The starting design is a nanobody (VHH) modelled against a HicB family antitoxin from a Lactiplantibacillus type II toxin-antitoxin system. All structures and binding effects here come from computation, and none has been measured.

Target sequence: MKHDLAIYPAIFEPTDGLIMVSFPDVPAVHTFGDNDVEATLMATDALALALYGESRPKPSAVADVQLKANQYLVMITVDMDEARRKITRPTVRKNVTIPADLEILARKQGLNFSEVLTKALRTQLHA

Starting design: EVQLVESGGGVVQPGGSLRLSCVASRIFSRYQEMAWYRQTPGNQRDWLATIIPPGFTAYADSVKGRFTVSRDNAKNTVYLQMNSLRPEDTALYYCRDMGSIYWGQGTLVTVSS

Residues are numbered sequentially along each chain, not by an antibody scheme. The binder's CDR1 and CDR2 cover the target's strand residues Leu18, Met20, Thr31 and Phe32 and the loop around His30, with CDR1 also reaching Asp34, Glu38 and Met42. CDR3 meets target Ala28, Leu49, Tyr52 and Ile87. From the framework, Trp47 rests on target Pro27 and Ala28, and Gln44 hydrogen-bonds to target Ser55. Each candidate mutates the working design, meaning the best binder so far, and is compared with it.

Against the target, the p.Tyr31Glu/p.Arg96Lys/p.Ile101Phe candidate is predicted to perform far worse than the starting design. It cannot be placed reliably, so only the old contacts are known. In CDR1, Tyr31 lies against target Phe32 and Met42 and hydrogen-bonds to Glu38, an acid that could repel an incoming glutamate. In CDR3, Arg96 bonds to the target's Leu49 backbone and Ile101 touches target Tyr52 and Ile87. Any of the three mutations could be responsible.

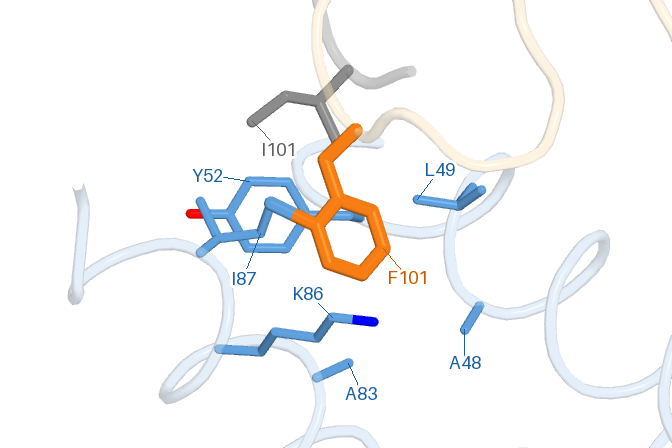
p.Ile101Phe near target Leu49, Tyr52 and Ile87, with the old side chain gray, the new one orange and target residues blue. Each close-up shows one of several predicted models, with close polar atoms joined by dashes; some don't hold up in repeat predictions, and the text doesn't count them.

p.Tyr31Phe/p.Phe56Ile/p.Ile101Leu appears, in the model, to impair binding severely. No dependable pose emerges, conservative as the swaps look. Phenylalanine lacks the hydroxyl that Tyr31 can offer target Glu38, isoleucine removes the CDR2 ring lying against target Met20 and His30, and leucine reshapes the side chain at 101.

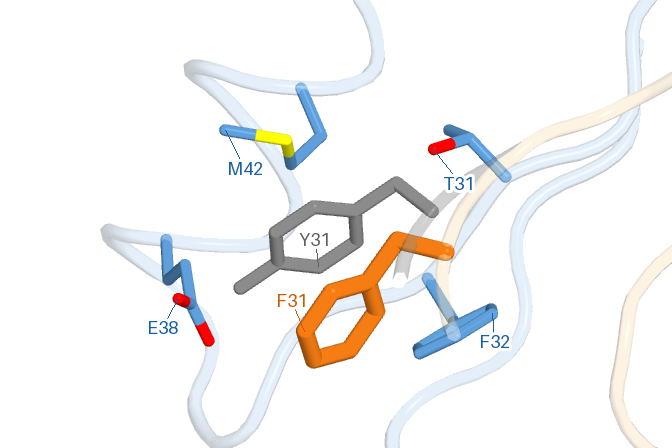
p.Tyr31Phe beside target Phe32, Glu38 and Met42.

p.Gly99Trp is expected to improve binding. Gly99, in CDR3, only grazes target Leu49, whereas tryptophan lies against the target's helical residues Met42, Asp45, Ala46 and Leu49. The gain belongs to this one mutation and probably comes from covering a largely nonpolar patch with a broad ring. This candidate becomes the working design.

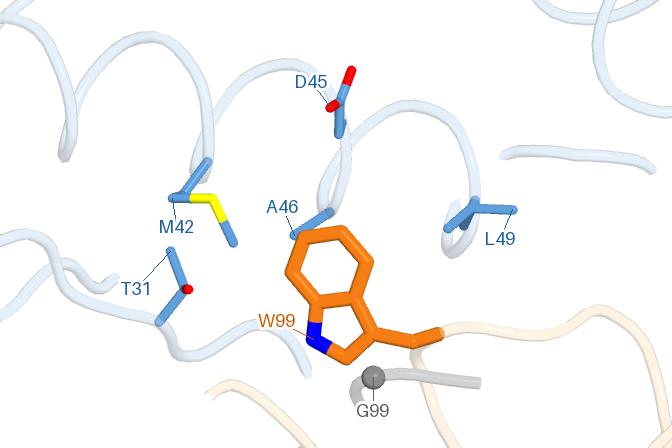
p.Gly99Trp with target Met42, Asp45, Ala46 and Leu49.

The short version for p.Ser29Gly/p.Arg30Ser: much worse predicted binding. The model finds no convincing placement. In CDR1, Ser29 only brushes target Gly110, but Arg30 leans on target Phe32 and forms a salt bridge with Asp34. Serine has neither the reach nor the charge for that role, and glycine may also loosen the loop.

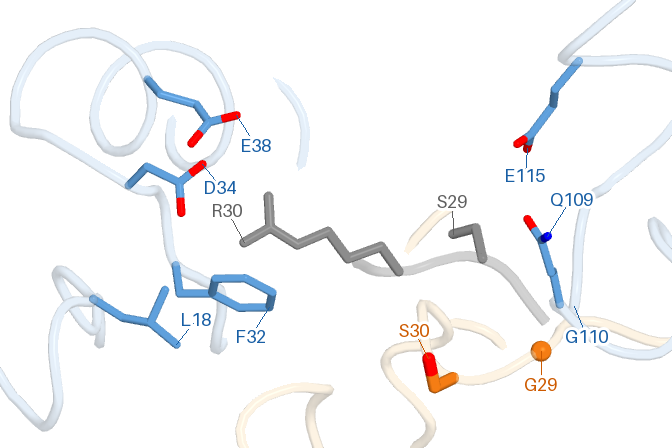
p.Ser29Gly/p.Arg30Ser laid onto the earlier pose, near target Phe32, Asp34 and Gly110.

The p.Glu33Asp/p.Pro54Tyr candidate is predicted to fare far worse than the working design. Glu33, in CDR1, touches target Val29 and His30 and bonds to the His30 backbone, while the shorter aspartate scarcely reaches His30 and Thr31. In CDR2, tyrosine keeps Pro54's contact with target Phe32 but loses Leu18. The binder shifts, parting its Tyr31 from target Phe32 and its Phe56 from target His30, so the damage seems to spread beyond the mutated sites.

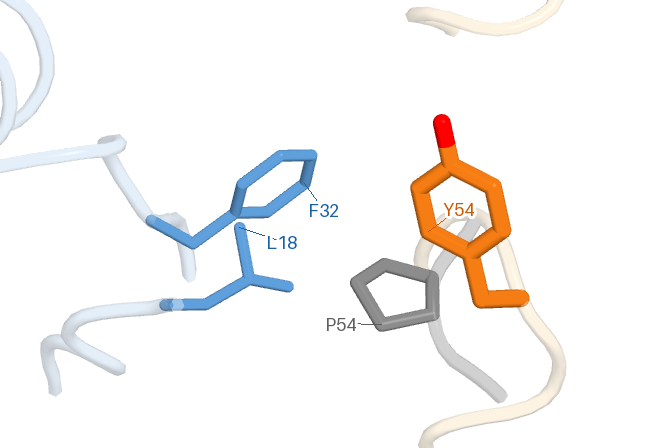
p.Pro54Tyr beside target Leu18 and Phe32.

p.Ser29Thr/p.Arg96Gln appears to cut predicted binding sharply. The pose is too uncertain to read. Glutamine is shorter than Arg96 and uncharged, so it may miss the target's Leu49 backbone. That is a likelier cause than an extra methyl at the marginal position 29, though the two are not separated.

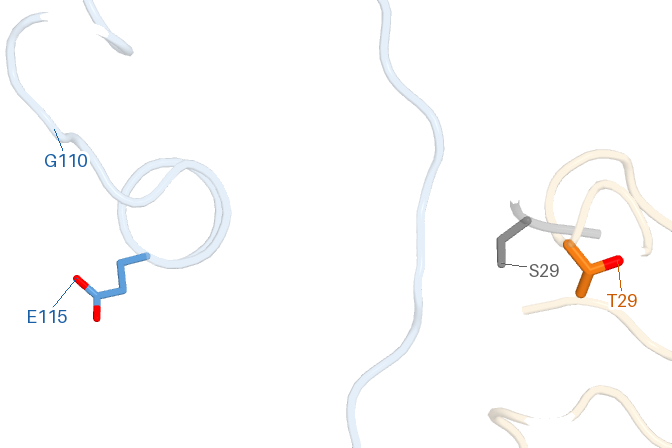
p.Ser29Thr with target Gly110 and Glu115.

p.Arg30Lys/p.Phe56Ile is expected to weaken binding greatly. This candidate also lacks a trustworthy pose. Lysine keeps the charge that pairs with target Asp34, but not arginine's flat end group, which may suit target Phe32. Isoleucine again removes the ring beside target Met20 and His30, and could explain the loss by itself.

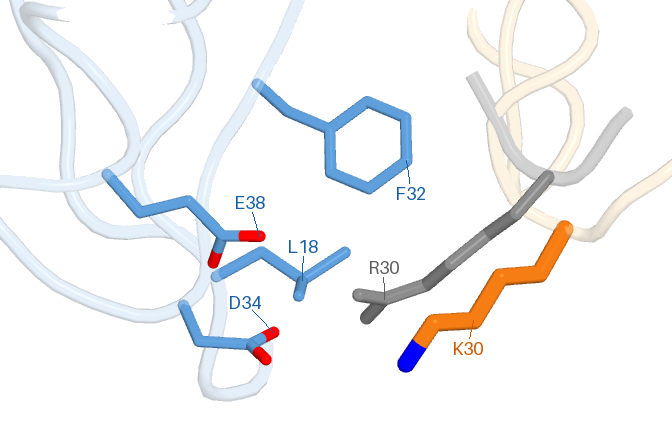
p.Arg30Lys near target Phe32, Asp34 and Glu38.

The short version for p.Glu33Met/p.Ile52Asn: better predicted binding. Methionine keeps the contacts with target Val29 and His30 but gives up Glu33's hydrogen bond to the His30 backbone. In CDR2, Asn52 now bonds to that residue's backbone, in place of Ile52's contacts with target Met20, His30 and Thr31. The binder's Tyr31 also settles against target Glu38. The pair may work by keeping a backbone bond without burying a charge, and both mutations join the working design.

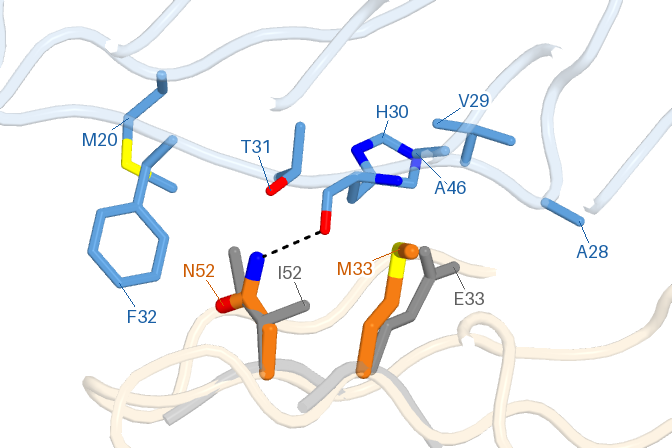
p.Glu33Met/p.Ile52Asn around target Val29, His30 and Thr31.

Against the target, the p.Pro53Ser/p.Phe56Trp/p.Ala58Val candidate is predicted to outperform the working design. All three sites are in CDR2. Trp56 keeps phenylalanine's contacts with target Met20 and His30 and adds Thr15, Leu18 and Phe32. Ser53 skims target Phe32 as proline does, and Val58 retains alanine's contact with target His30. Elsewhere, the binder's Met33 gains target Thr31, while its Thr50 loses its contact with target His30. The larger ring's coverage of the strands is the most plausible benefit, though it is not isolated. All three are carried forward.

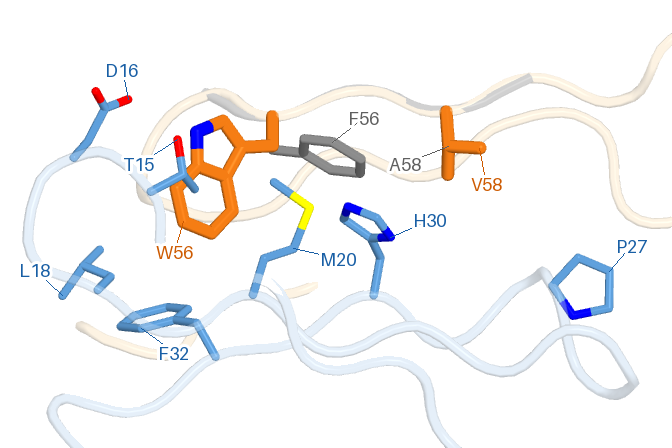
p.Phe56Trp/p.Ala58Val with target Thr15, Leu18, Met20, His30 and Phe32.

p.Ser53Asp/p.Arg96Tyr/p.Ile101Val appears to impair modelled binding badly. The binder adopts a different pose, with Asp53 against target Phe32. Tyr96 meets target Pro90 instead of bonding to the Leu49 backbone, and Val101 leaves target Tyr52 and Ile87 for Thr91 and Arg93. These new contacts evidently do not make up for CDR3 leaving its site.

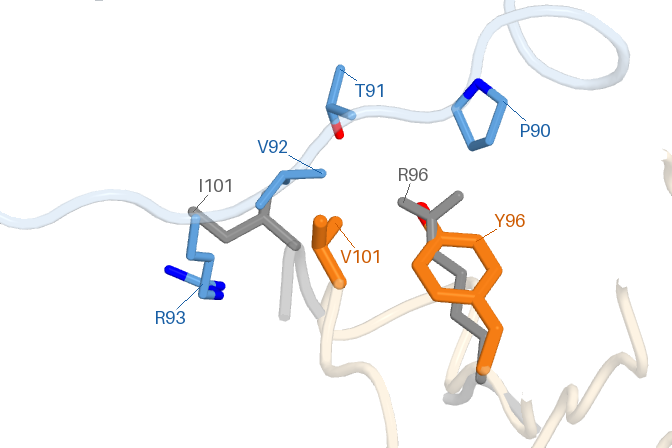
p.Arg96Tyr/p.Ile101Val near target Pro90, Thr91 and Arg93, with the old binder laid onto the new pose.

p.Ile101Arg is expected to weaken binding drastically. This mutation alone leaves the model unsure where the binder sits. Isoleucine is a compact, nonpolar partner for target Tyr52 and Ile87, and a long, charged side chain presumably fits poorly there. Since candidates with phenylalanine, leucine or valine also lose, albeit alongside other mutations, shape may matter as well as charge.

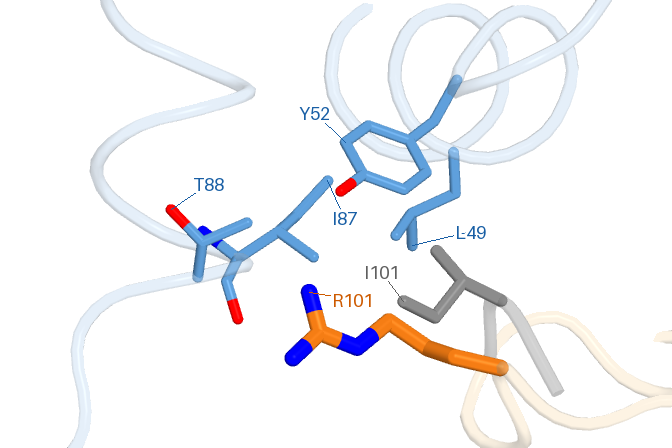
p.Ile101Arg laid onto the earlier pose, beside target Tyr52 and Ile87.

The short version for p.Arg30Leu/p.Tyr31Phe/p.Ser53Asn: far weaker predicted binding. No reliable placement is found. The CDR1 mutations remove the groups that bond to target Asp34 and Glu38, which suggests that nonpolar bulk is not enough beside these acids. Ser53 has little contact to lose, but asparagine's effect there is unknown.

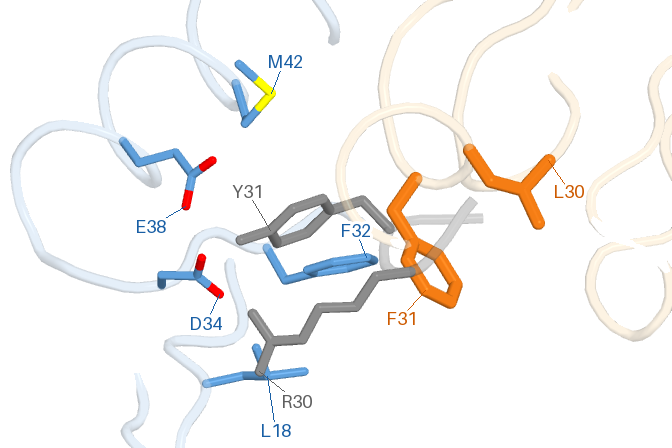
p.Arg30Leu/p.Tyr31Phe near target Phe32, Asp34, Glu38 and Met42.

The p.Trp56Phe/p.Arg96Phe candidate is predicted to fall far below the working design. Its pose is unresolved. Position 56 returns to a smaller ring over the target's strands, and phenylalanine at 96 cannot donate a hydrogen bond to the target's Leu49 backbone. Earlier working designs dock with Phe56, which casts more suspicion on the loss of Arg96.

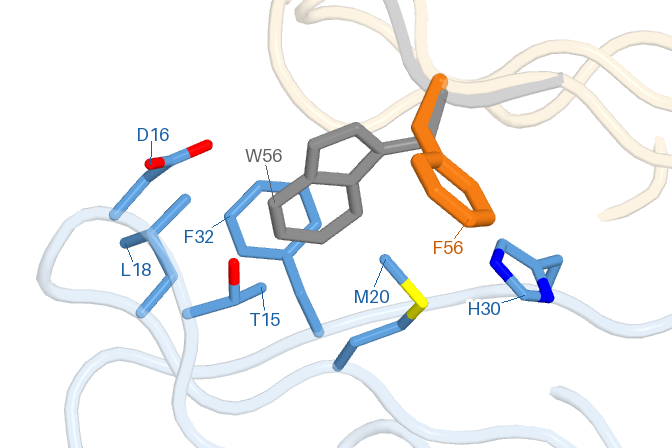
p.Trp56Phe laid onto the earlier pose, with target Thr15, Leu18, Met20, His30 and Phe32.

p.Met33Glu/p.Trp56Phe/p.Trp99Gly appears to reduce predicted binding steeply. All three mutations restore starting residues. Glu33 regains its bond to the target's His30 backbone but loses Thr31. Phe56 reaches only target Thr15 and Met20, and Gly99 leaves the target's helix uncovered apart from a light touch on Leu49. One recovered hydrogen bond apparently cannot offset so much lost contact.

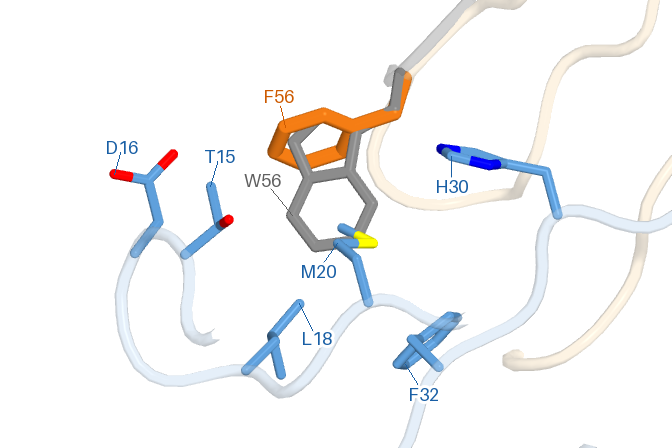
p.Trp56Phe beside target Thr15, Leu18, Met20, His30 and Phe32.

p.Met33His is expected to weaken binding markedly. With this single mutation, the binder no longer docks convincingly. Methionine's flexible chain follows target Val29, His30 and Thr31, and a rigid, polar ring may not fit the same space. A need for reach and flexibility would also agree with glutamate holding these Val29 and His30 contacts while aspartate falls short.

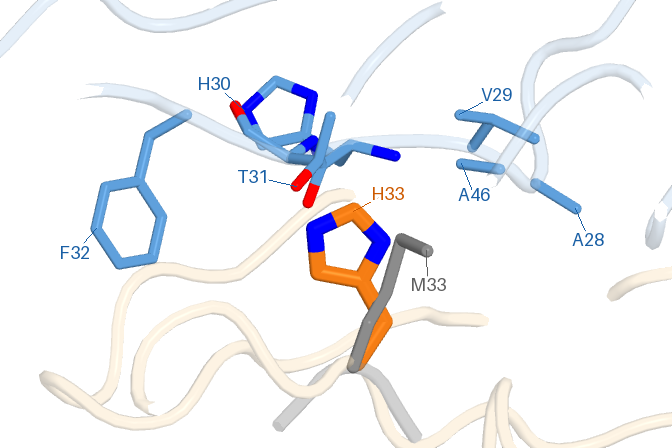
p.Met33His laid onto the earlier pose, near target Val29, His30 and Thr31.

The short version for p.Arg30Ile/p.Tyr31Asp: far poorer predicted binding. There is no credible pose to inspect. Isoleucine cannot form a salt bridge with target Asp34, while aspartate removes the ring against target Phe32 and Met42 and brings a negative charge toward Glu38. Both plausibly clash with the chemistry of this acidic patch.

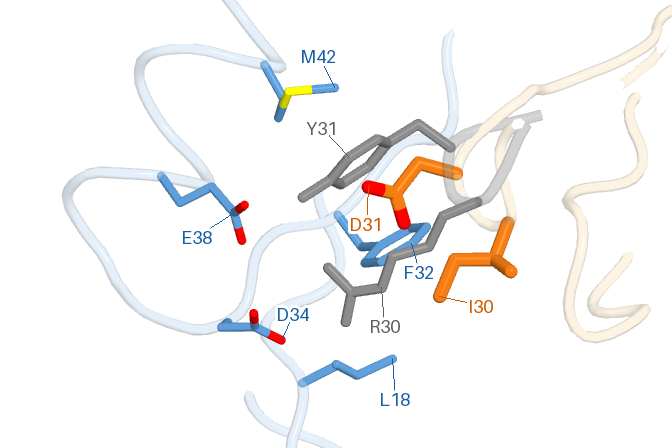
p.Arg30Ile/p.Tyr31Asp laid onto the earlier pose, with target Phe32, Asp34, Glu38 and Met42.

The best design overall is p.Glu33Met/p.Ile52Asn/p.Pro53Ser/p.Phe56Trp/p.Ala58Val/p.Gly99Trp. It is predicted to bind far better than the starting design, and its interface is modelled with confidence.

Final design: EVQLVESGGGVVQPGGSLRLSCVASRIFSRYQMMAWYRQTPGNQRDWLATINSPGWTVYADSVKGRFTVSRDNAKNTVYLQMNSLRPEDTALYYCRDMWSIYWGQGTLVTVSS

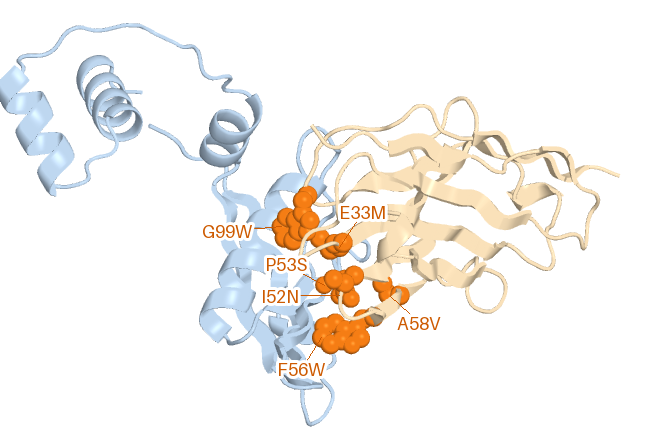
The whole final complex, with the target pale blue, the binder pale orange and side chains that differ from the start as orange spheres.

The predictions favor a binder with broad aromatic side chains on two target surfaces: Trp99 on the helix from Met42 to Leu49, and Trp56 across Thr15, Leu18, Met20, His30 and Phe32. Only the first is shown to help by itself. Around target His30, they favor a flexible, uncharged Met33 paired with Asn52 as the backbone's hydrogen-bond partner. The binder's Trp47, Thr50, Pro54, Val58 and Met98 supply supporting contacts.

They also favor keeping the binder's Arg30 and Tyr31 for target Asp34, Glu38 and Phe32, Arg96 for the target's Leu49 backbone, and Ile101 for target Tyr52 and Ile87. Every candidate altering one of these is predicted to bind far worse, although 30, 31 and 96 are never mutated alone. The clearest things to avoid are arginine at 101 and histidine at 33. On evidence from combined mutations, the predictions also argue against acids at 31, removing the polar groups at 30, 31 or 96, and shrinking the tryptophans.